Substitutions in a nanobody against a SUKH-3 domain-containing protein

The target is a SUKH-3 domain-containing protein from Clostridium.

Target sequence: MNEKSKEILKEAGWYEGRNIDIDDIVKFCEEGGYEVFPKAREFFKEFGDIIVKKDGYDYHIFNLKEVFAGRQYNGCLSKVIRKVIGEKVLLIGNIYGFMFDLYISESGKIYDDQAYLGENIYEAWDCILETLSTDEDRKRYLLWEEIGLKDAFWEAYNEVYYGDKLRERIINLQQEGLSNKDIAKAINMREEFVVKLATKNK

Starting nanobody (VHH), numbered sequentially along the chain: EVQLVESGGGVVQPGGSLRLSCVASRIDIEFRRFAWYRQTPGNQRDWLATIREFDSTYYADSVKGRFTVSRDNAKNTVYLQMNSLRPEDTALYYCRDGLEGYWGQGTLVTVSS

Backbone model:
């Protein structure tokens, strides 16, 4: 990560060689049913519990208990992102004032809800903290659309959260006489997704 | 693309209440994130409240206890209930989609005696 990012993180309590006790963090994730795999453990040891403020406001939050405000850990879009990228991910923080969650994959890659942010957390910090030039940011902060994964993301999202309800809605619209093309338009999804979901056994 | 339309703004006396609506189209709002912001002329938009997946809610200190964000999935609508309104709550109010970041066009709230 660049020197500007290091300066911001130092103001938030990070320092070179930081290695905190993560037992409580790991317990919190595991109580929510989520494994804290090795790359996630490395992240929490160095960056766990950090809060980056902007104008006095908690802007990027890596204290998980504060992210969940006393509720149980919930991996949120972890299941969705796993379907999109093909590897396990863990929610590690919240960024941009509770708008997006941040995820680390088993291989150490970093994503938010809408984008790939880097091959490791050090690259991702430069994106998150907005310390890159515009050209470098476009090379690292890649929206799902920019890497051809927009449809895969939304189909996975809908399957995870709306699966049975969406299948039932599609079947009801078919019984009302709508074609799968008309149904796709009505629910703003690709026709291929409508066909796949309507024919799925279970 | 997502379209968001705010309504329910108006003129109200101090201490009064208003309920703002944000009607979403082209998505189901269930398990989606939405936030409310407000803006006065010459200033940046101020974050007020967020509703996330499974209806967890978050509030800025300036509105905590007075404002409540909620949703009605059947109507595809997000609400901001505003109670104990003050003259400093006068602003243009916006809703924002949390996953794609789209904004509505806003609804004006004026709190005056």
């Amino acid at each position: 990560m660049n020197e500007k990012s290091k300066e911001i993180l130092k103001e938030a309590g990070w320092y070179e060689g930081r290695n905190i006790d993560i037992d409580d963090i790991v317990k919190f994730c595991e109580e929510g049913g989520y494994e804290v795999f090795p790359k996630a453990r490395e992240f929490f040891k160095e960056f766990g519990d950090i809060i980056v403020k902007k104008d006095g406001y908690d802007y990027h939050i890596f204290n998980l208990k504060e992210v969940f405000a006393g509720r149980q850990y919930n991996g949120c879009l972890s299941k969705v992102i796993r379907k999109v990228i093909g590897e396990k991910v863990l929610l590690i923080g919240n960024i941009y004032g509770f708008m997006f969650d941040l995820y680390i994959s088993e291989s150490g890659k970093i994503y938010d809800d809408q984008a790939y942010l880097g091959e490791n957390i050090y690259e991702a910090w430069d994106c998150i903290l907005e310390t890159l030039s515009t050209d470098e940011d476009r090379k690292r902060y890649l929206l799902w659309e920019e890497i051809g994964l927009k449809d895969a993301f939304w189909e996975a999202y809908n399957e995870v959260y709306y699966g049975d309800k969406l299948r039932e809605r599609i079947i009801n619209l078919q019984q009302e006489g709508l074609s799968n093309k008309d149904i796709a338009k009505a629910i703003n999804m690709r026709e291929e997704f409508v066909v796949k979901l309507a024919t799925k056994n279970k | 693309e997502v379209q968001l339309v705010e309504s329910g703004g108006g003129v109200v006396q101090p201490g009064g209440s208003l309920r703002l609506s944000c009607v979403a189209s082209r998505i189901d709002i269930e398990f989606r994130r939405f936030a409310w912001y407000r803006q006065t002329p010459g200033n940046q938009r101020d974050w007020l409240a967020t509703i996330r997946e499974f209806d967890s809610t978050y509030y800025a200190d300036s509105v905590k206890g007075r404002f409540t964000v909620s949703r009605d999935n059947a109507k595809n609508t997000v609400y901001l209930q505003m109670n104990s309104l003050r003259p400093e709550d006068t602003a243009l109010y916006y809703c924002r989609d949390g996953l794609e970041g789209y904004w509505g066009q806003g609804t004006l709230v004026t709190v005056s005696s």

All structures and effects on binding are computed, not measured, and reflect how a structure prediction model judges the interface.

Round 1. With R52→I and Y58→R, both in CDR2, the binder's predicted grip on the target is tighter. Position 52 trades a salt bridge with target D101 for packing against target R71. Y58 hydrogen-bonds to target R71 and the V67 backbone, whereas R58 reaches the backbone of target E66, V67 and A69 and still rests on F98. Arginine suits such exposed carbonyls, but neither substitution can be credited alone. The pose also shifts, and binder E53 gains a salt bridge with target R71. This variant becomes the running best.

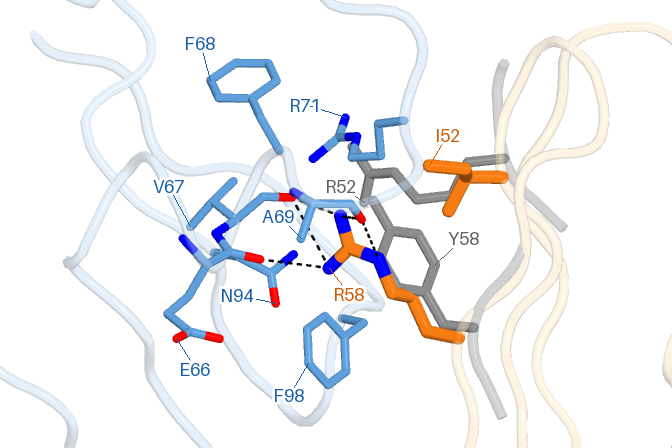
R52→I and Y58→R, with old side chains in gray, new ones in orange and target residues, including E66, V67, A69, R71 and F98, in blue. In every panel, a dashed line is a polar contact in that particular model; the description keeps to bonds found in a majority of the models.

Round 2. Owing to R32→I and R33→H in CDR1, the modelled complex weakens greatly. In the running best, R32 lies against target W154 and R33 forms a salt bridge with target D101. The variant cannot be placed reliably. Mostly uncharged histidine would probably forfeit the bridge, although either substitution could be responsible. Neither is kept.

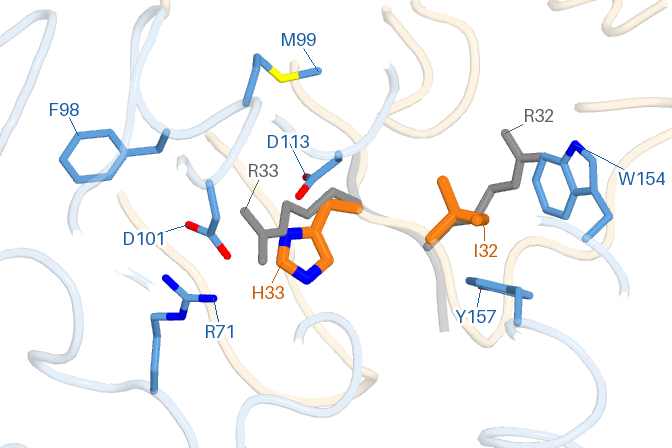
R32→I and R33→H, overlaid on the earlier pose near target D101, D113 and W154.

Round 3. Binding after R32→H and R58→Y is predicted to be much weaker. The pair replaces the arginine lying on target W154 and the one bonded to the backbone of target E66, V67 and A69. With no dependable pose, the new contacts are unknown, and both arginines stay.

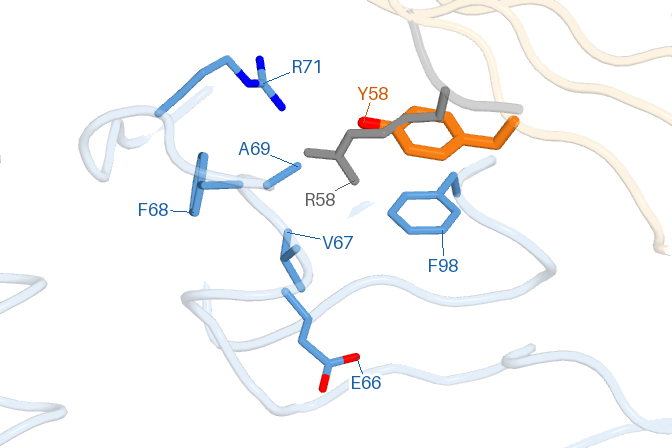
R58→Y beside target E66, V67, A69, R71 and F98.

Round 4. As for R33→G, the binder is expected to bind far worse. Glycine removes the side chain that pairs with target D101, and no clear binding mode emerges. That salt bridge appears to be worth more than any relief from the nearby positive charge of target R71. R33 is retained.

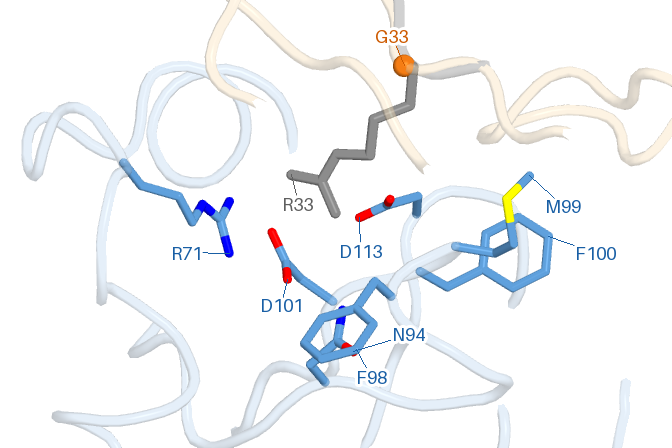
R33→G, overlaid on the earlier pose near target R71, D101 and D113.

Round 5. The model indicates that R26→D with G98→S leaves the interface about as strong as before. R26 has no consistent partner, while D26 makes a backbone hydrogen bond to target N188. In CDR3, G98 only grazes target M99, F100 and D113, while S98 packs against M99 and F100. These and other added contacts bring no net benefit, so the running best stands.

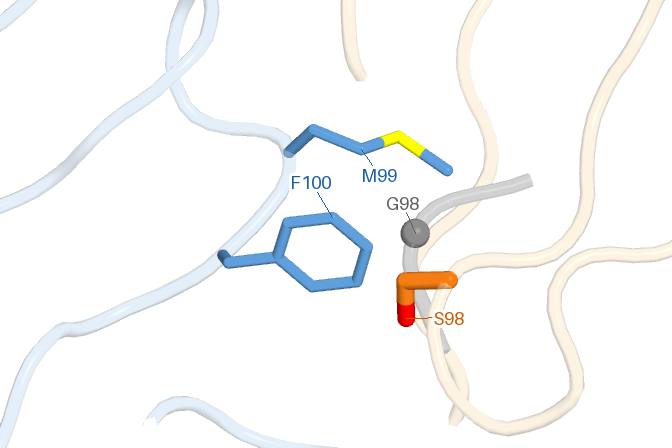
G98→S beside target M99 and F100.

Round 6. The G98→L variant's computed hold on the target is looser. Leucine turns a glancing contact with target M99 into packing, but the pose moves: binder A35 leaves M99, and binder D28 loses its hydrogen bond to target Y162. The added bulk may be accommodated at the expense of other contacts, and it is not carried forward.

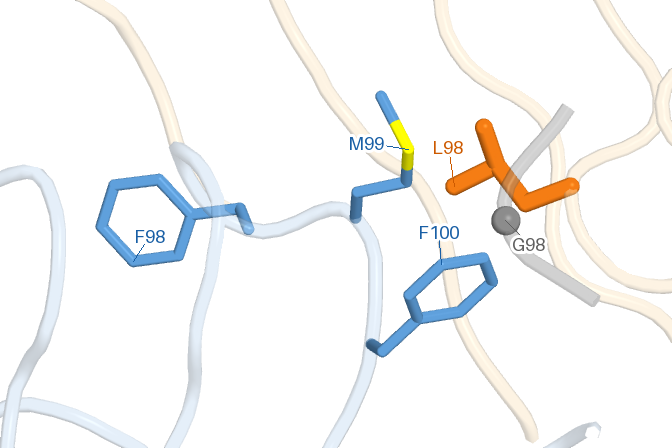
G98→L beside target F98, M99 and F100.

Round 7. Owing to E30→R in CDR1, the predicted complex strengthens. Both side chains merely brush target Y162, so local contacts do not explain the gain. Elsewhere, binder V2 meets target R190, binder R26 meets target M189, and the backbones of binder I27 and target N188 hydrogen-bond, while binder R32 leaves target W154. Closer engagement of the target's N188–R190 loop is a plausible indirect cause. R30 joins the running best.

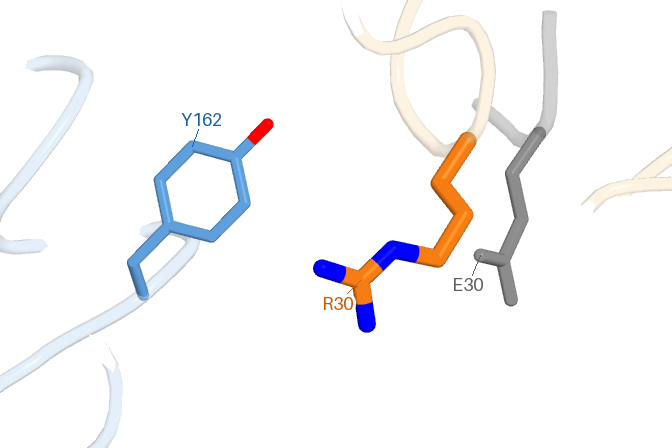
E30→R beside target Y162.

Round 8. Binding after G98→H is computed to be much weaker. Histidine packs against target M99, F100 and D113, where glycine makes little contact, but binder V2, R26 and I27 lose their new contacts with the target's N188–R190 loop. In this background, filling the site seems to cost more elsewhere than it gains locally. The running best is unchanged.

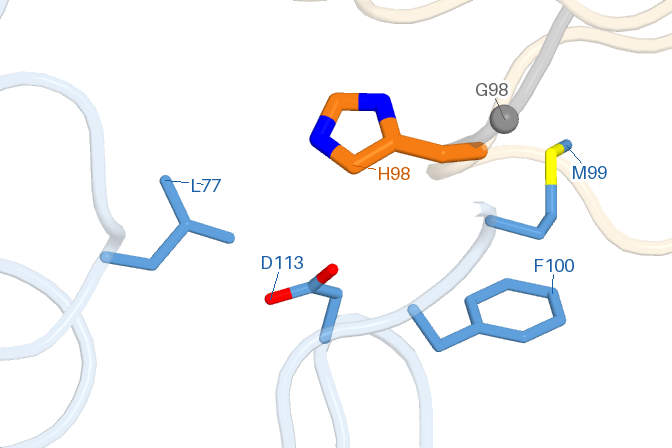
G98→H among target L77, M99, F100 and D113.

Round 9. As for R33→K, the binder is predicted to bind about as well as before. Lysine keeps the salt bridge with target D101, adds another with target D113 and touches M99, while remaining near target R71. Set against the glycine result, this suggests that positive charge matters more here than arginine's particular shape. The running best keeps R33.

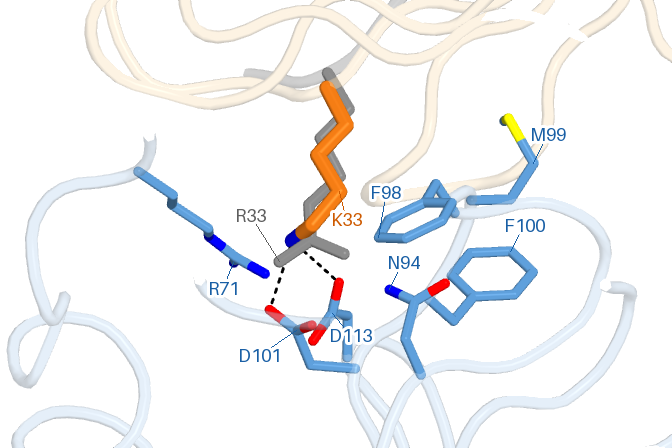
R33→K among target R71, M99, D101 and D113.

Round 10. According to the model, T50→W in CDR2 weakens the interface severely. Threonine hydrogen-bonds to the backbone of target G97 and sits against target F98. The variant has no trustworthy pose, probably because an indole ring is too large for this close approach to the target loop. T50 stays.

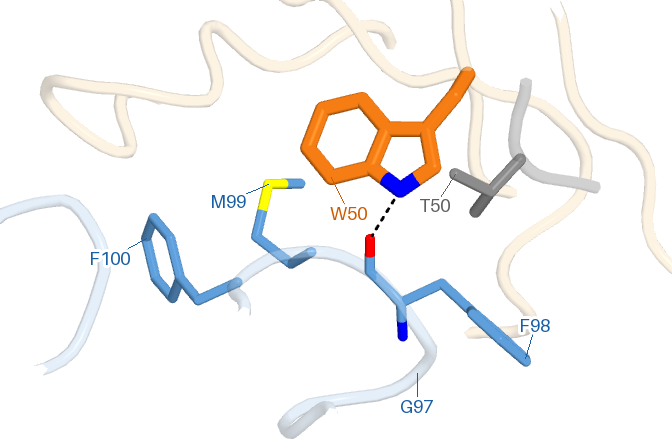
T50→W beside target G97, F98, M99 and F100.

Round 11. With D97→G and E100→S in CDR3, the predicted grip is far looser. D97 scarcely reaches target M99, whereas E100 lies on target W154 and forms a salt bridge with target R190. Serine cannot supply that charge, and glycine may make CDR3 more flexible. The variant's placement is uncertain and the effects cannot be separated, and neither substitution is kept.

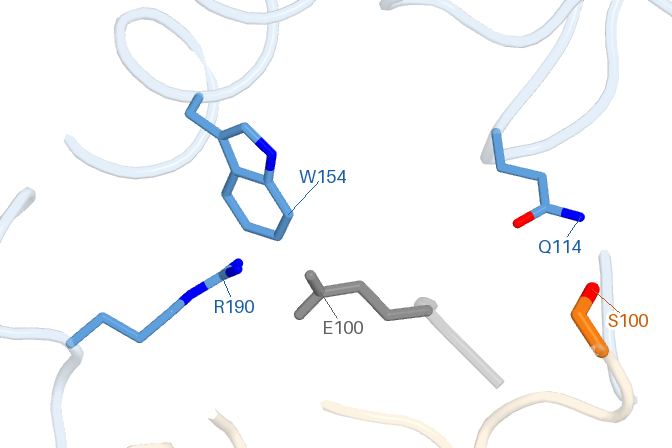
E100→S, overlaid on the earlier pose near target Q114, W154 and R190.

Round 12. Owing to I52→T, the computed complex weakens sharply and has no well-defined pose. Isoleucine packs against target R71 and F98. Threonine is similarly branched but smaller and polar, so it probably covers the aromatic ring and the arginine's aliphatic stem less well. I52 is retained.

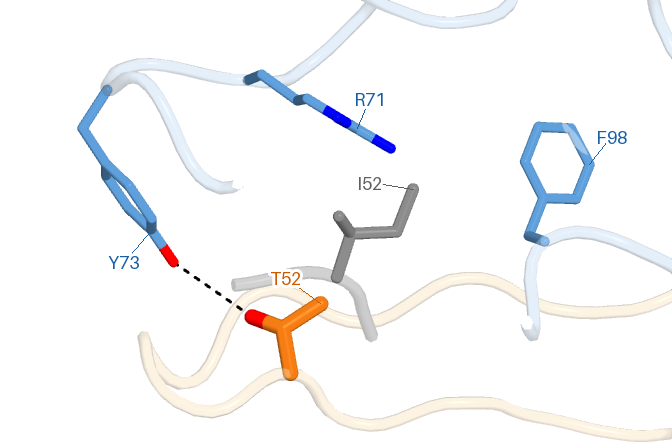
I52→T beside target R71, Y73 and F98.

Round 13. Binding after T50→A and F54→V is expected to be much weaker, and the binder's position is unresolved. Alanine lacks the hydroxyl with which T50 bonds to the target G97 backbone and offers less surface to target F98. F54 has no persistent target contact, which makes position 50 the likelier cause, although valine could alter the shape of CDR2. Both substitutions are dropped.

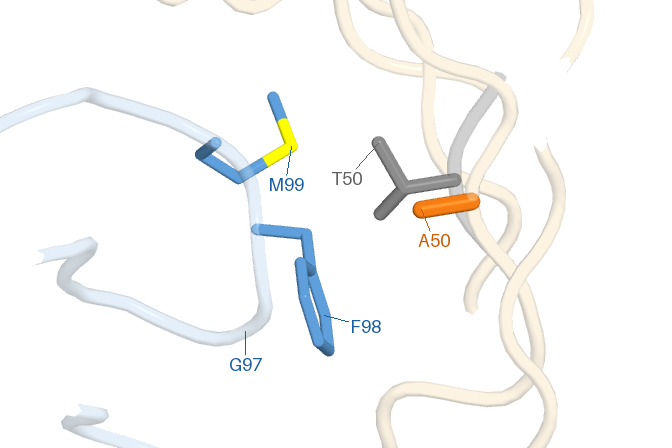
T50→A beside target G97, F98 and M99.

Round 14. As for R58→Y alone, the binder ends up binding far worse in the prediction. Tyrosine still rests on target F98 but loses the hydrogen bonds to the backbone of target E66 and A69. The pose shifts, and binder V2, R26 and I27 lose contacts with target N188–R190. Arginine's backbone bonds thus appear to help orient the whole binder, and R58 stays.

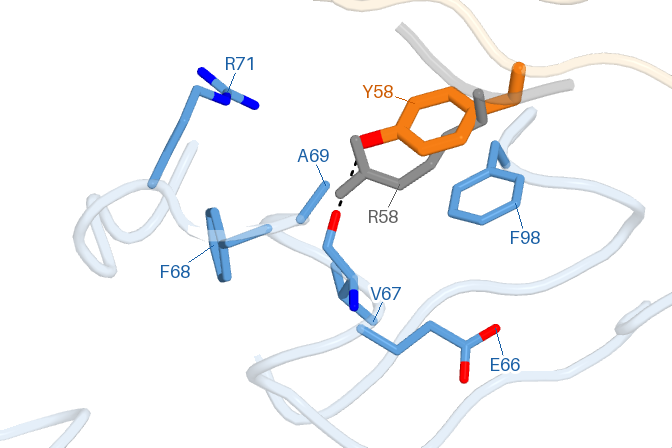
R58→Y among target E66, V67, F68, A69, R71 and F98.

Round 15. The model finds that F31→M with L99→P weakens the interface greatly, leaving no reliable pose. F31 packs against target Y161 and Y162, and L99 against target F153, W154 and Y157, so both cover an aromatic helical surface. Methionine lacks a ring, while proline has less reach and constrains the backbone. Either could spoil the fit, and neither is kept.

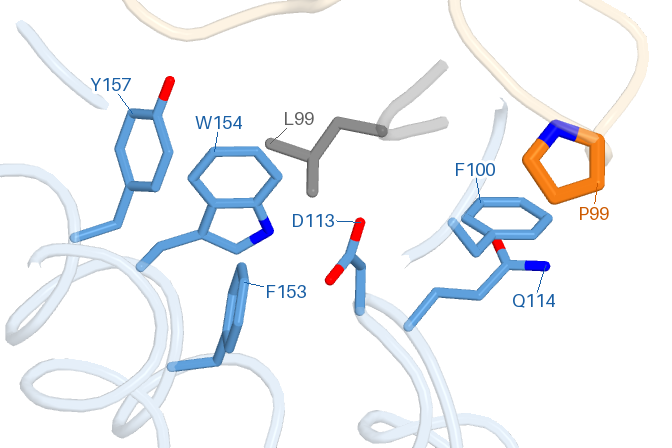
L99→P, overlaid on the earlier pose near target F153, W154 and Y157.

Round 16. The S56→I variant's modelled hold is far looser. This CDR2 serine only skims target A69, G70 and R71, and the variant cannot be positioned with confidence. Such light contacts do not explain so large a loss, though a branched hydrophobic side chain may crowd the target loop. S56 remains.

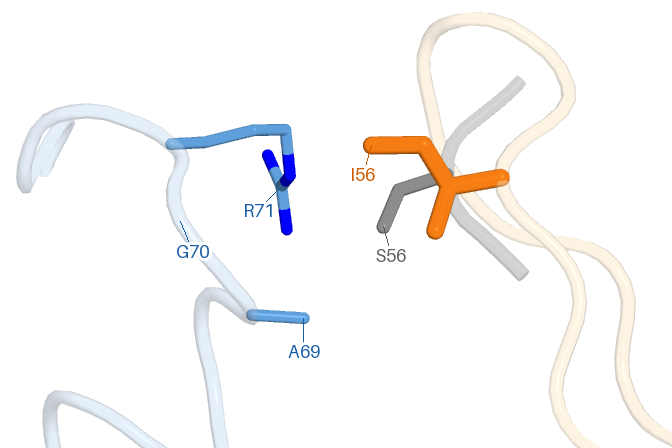
S56→I beside target A69, G70 and R71.

Round 17. Owing to F31→Y and R58→Y, the predicted complex weakens. Y31 stays against target Y162, leaves Y161 and gains a backbone hydrogen bond to target Y157. Y58 again keeps target F98 but lacks arginine's backbone bonds, and the pose shifts with loss of contacts to target N188–R190. The decline is smaller than with R58→Y alone, suggesting that Y31 partly compensates in this setting. Neither substitution is carried forward.

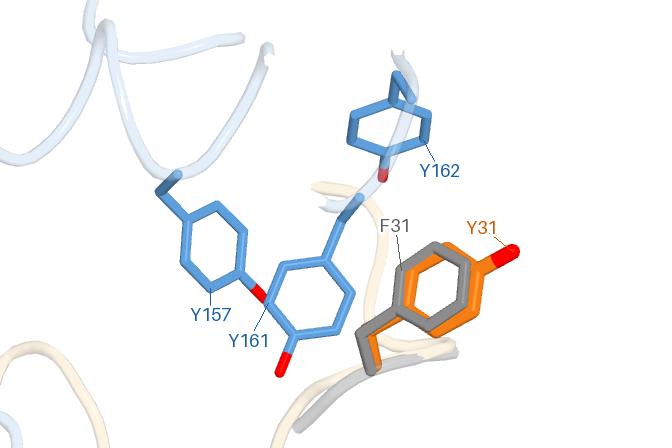
F31→Y beside target Y157, Y161 and Y162.

Round 18. Binding after R33→K and G98→H is predicted to be stronger. K33 bridges to target D113 as well as D101, H98 packs against target M99 where glycine only grazes it, and binder L99 gains contact with target D113. Binder A35 leaves target M99, and binder W47 and T50 lose their packing and hydrogen bond, respectively, with target G97. In the same background, K33 alone is neutral and H98 alone is strongly unfavorable, so the gain requires the pair. Lysine's smaller tip may let histidine fit without disturbing the contacts with target N188–R190. Both substitutions enter the running best.

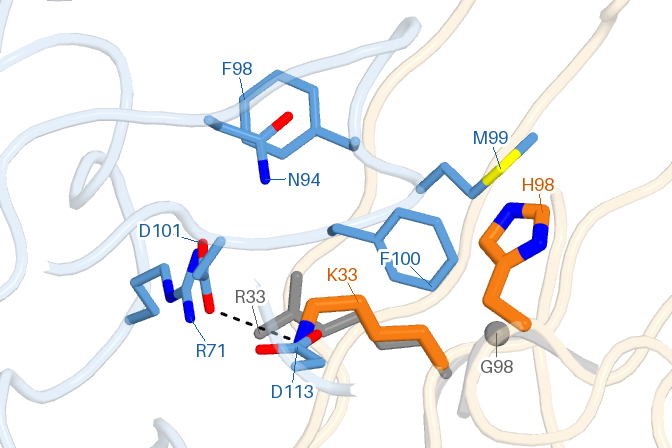
R33→K and G98→H among target R71, M99, F100, D101 and D113.

The best design overall is that of round 18, carrying E30→R, R33→K, R52→I, Y58→R and G98→H. It is predicted to bind far better than the starting nanobody, and its interface is modelled with confidence.

Final sequence: EVQLVESGGGVVQPGGSLRLSCVASRIDIRFRKFAWYRQTPGNQRDWLATIIEFDSTRYADSVKGRFTVSRDNAKNTVYLQMNSLRPEDTALYYCRDHLEGYWGQGTLVTVSS

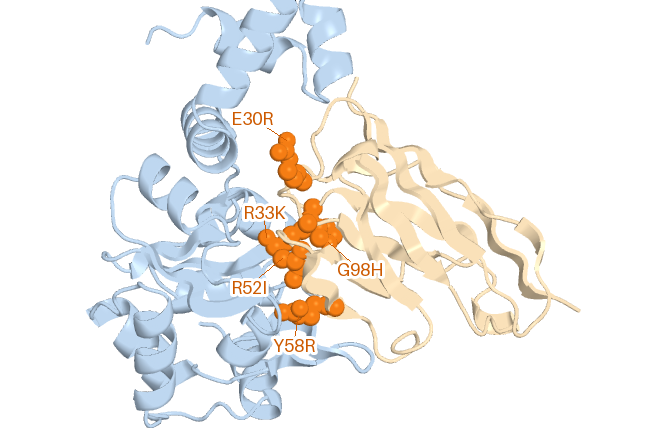
The final complex, with the target in pale blue, the binder in pale orange and side chains that differ from the start as orange spheres.

The predictions favor a binder with a positive side chain at position 33, facing target D101 and D113. Lysine there works best with histidine at 98, which lies on target M99. In CDR2, they favor hydrophobic isoleucine at 52 against target R71 and F98, arginine at 58 to donate hydrogen bonds to the backbone of target E66, V67 and A69, and small hydroxyl-bearing residues at 50 and 56. Binder E53 supplies a countercharge to target R71, although it is not tested by substitution.

The target's aromatic surface from F153 to Y162 is covered by an aromatic residue at binder position 31 and leucine at 99, while glutamate at 100 spans target W154 and R190. Support for these positions comes only from paired substitutions. Contacts from binder V2, R26 and I27 to the target's N188–R190 loop appear with arginine at 30 and vanish in several poorer variants.

The predictions disfavor removing the charge at 33, adding bulk at 50 or 56, placing threonine at 52, restoring tyrosine at 58, and putting a large residue at 98 while 33 remains arginine. New local packing seems to help only when the binder keeps its hold on the rest of the site.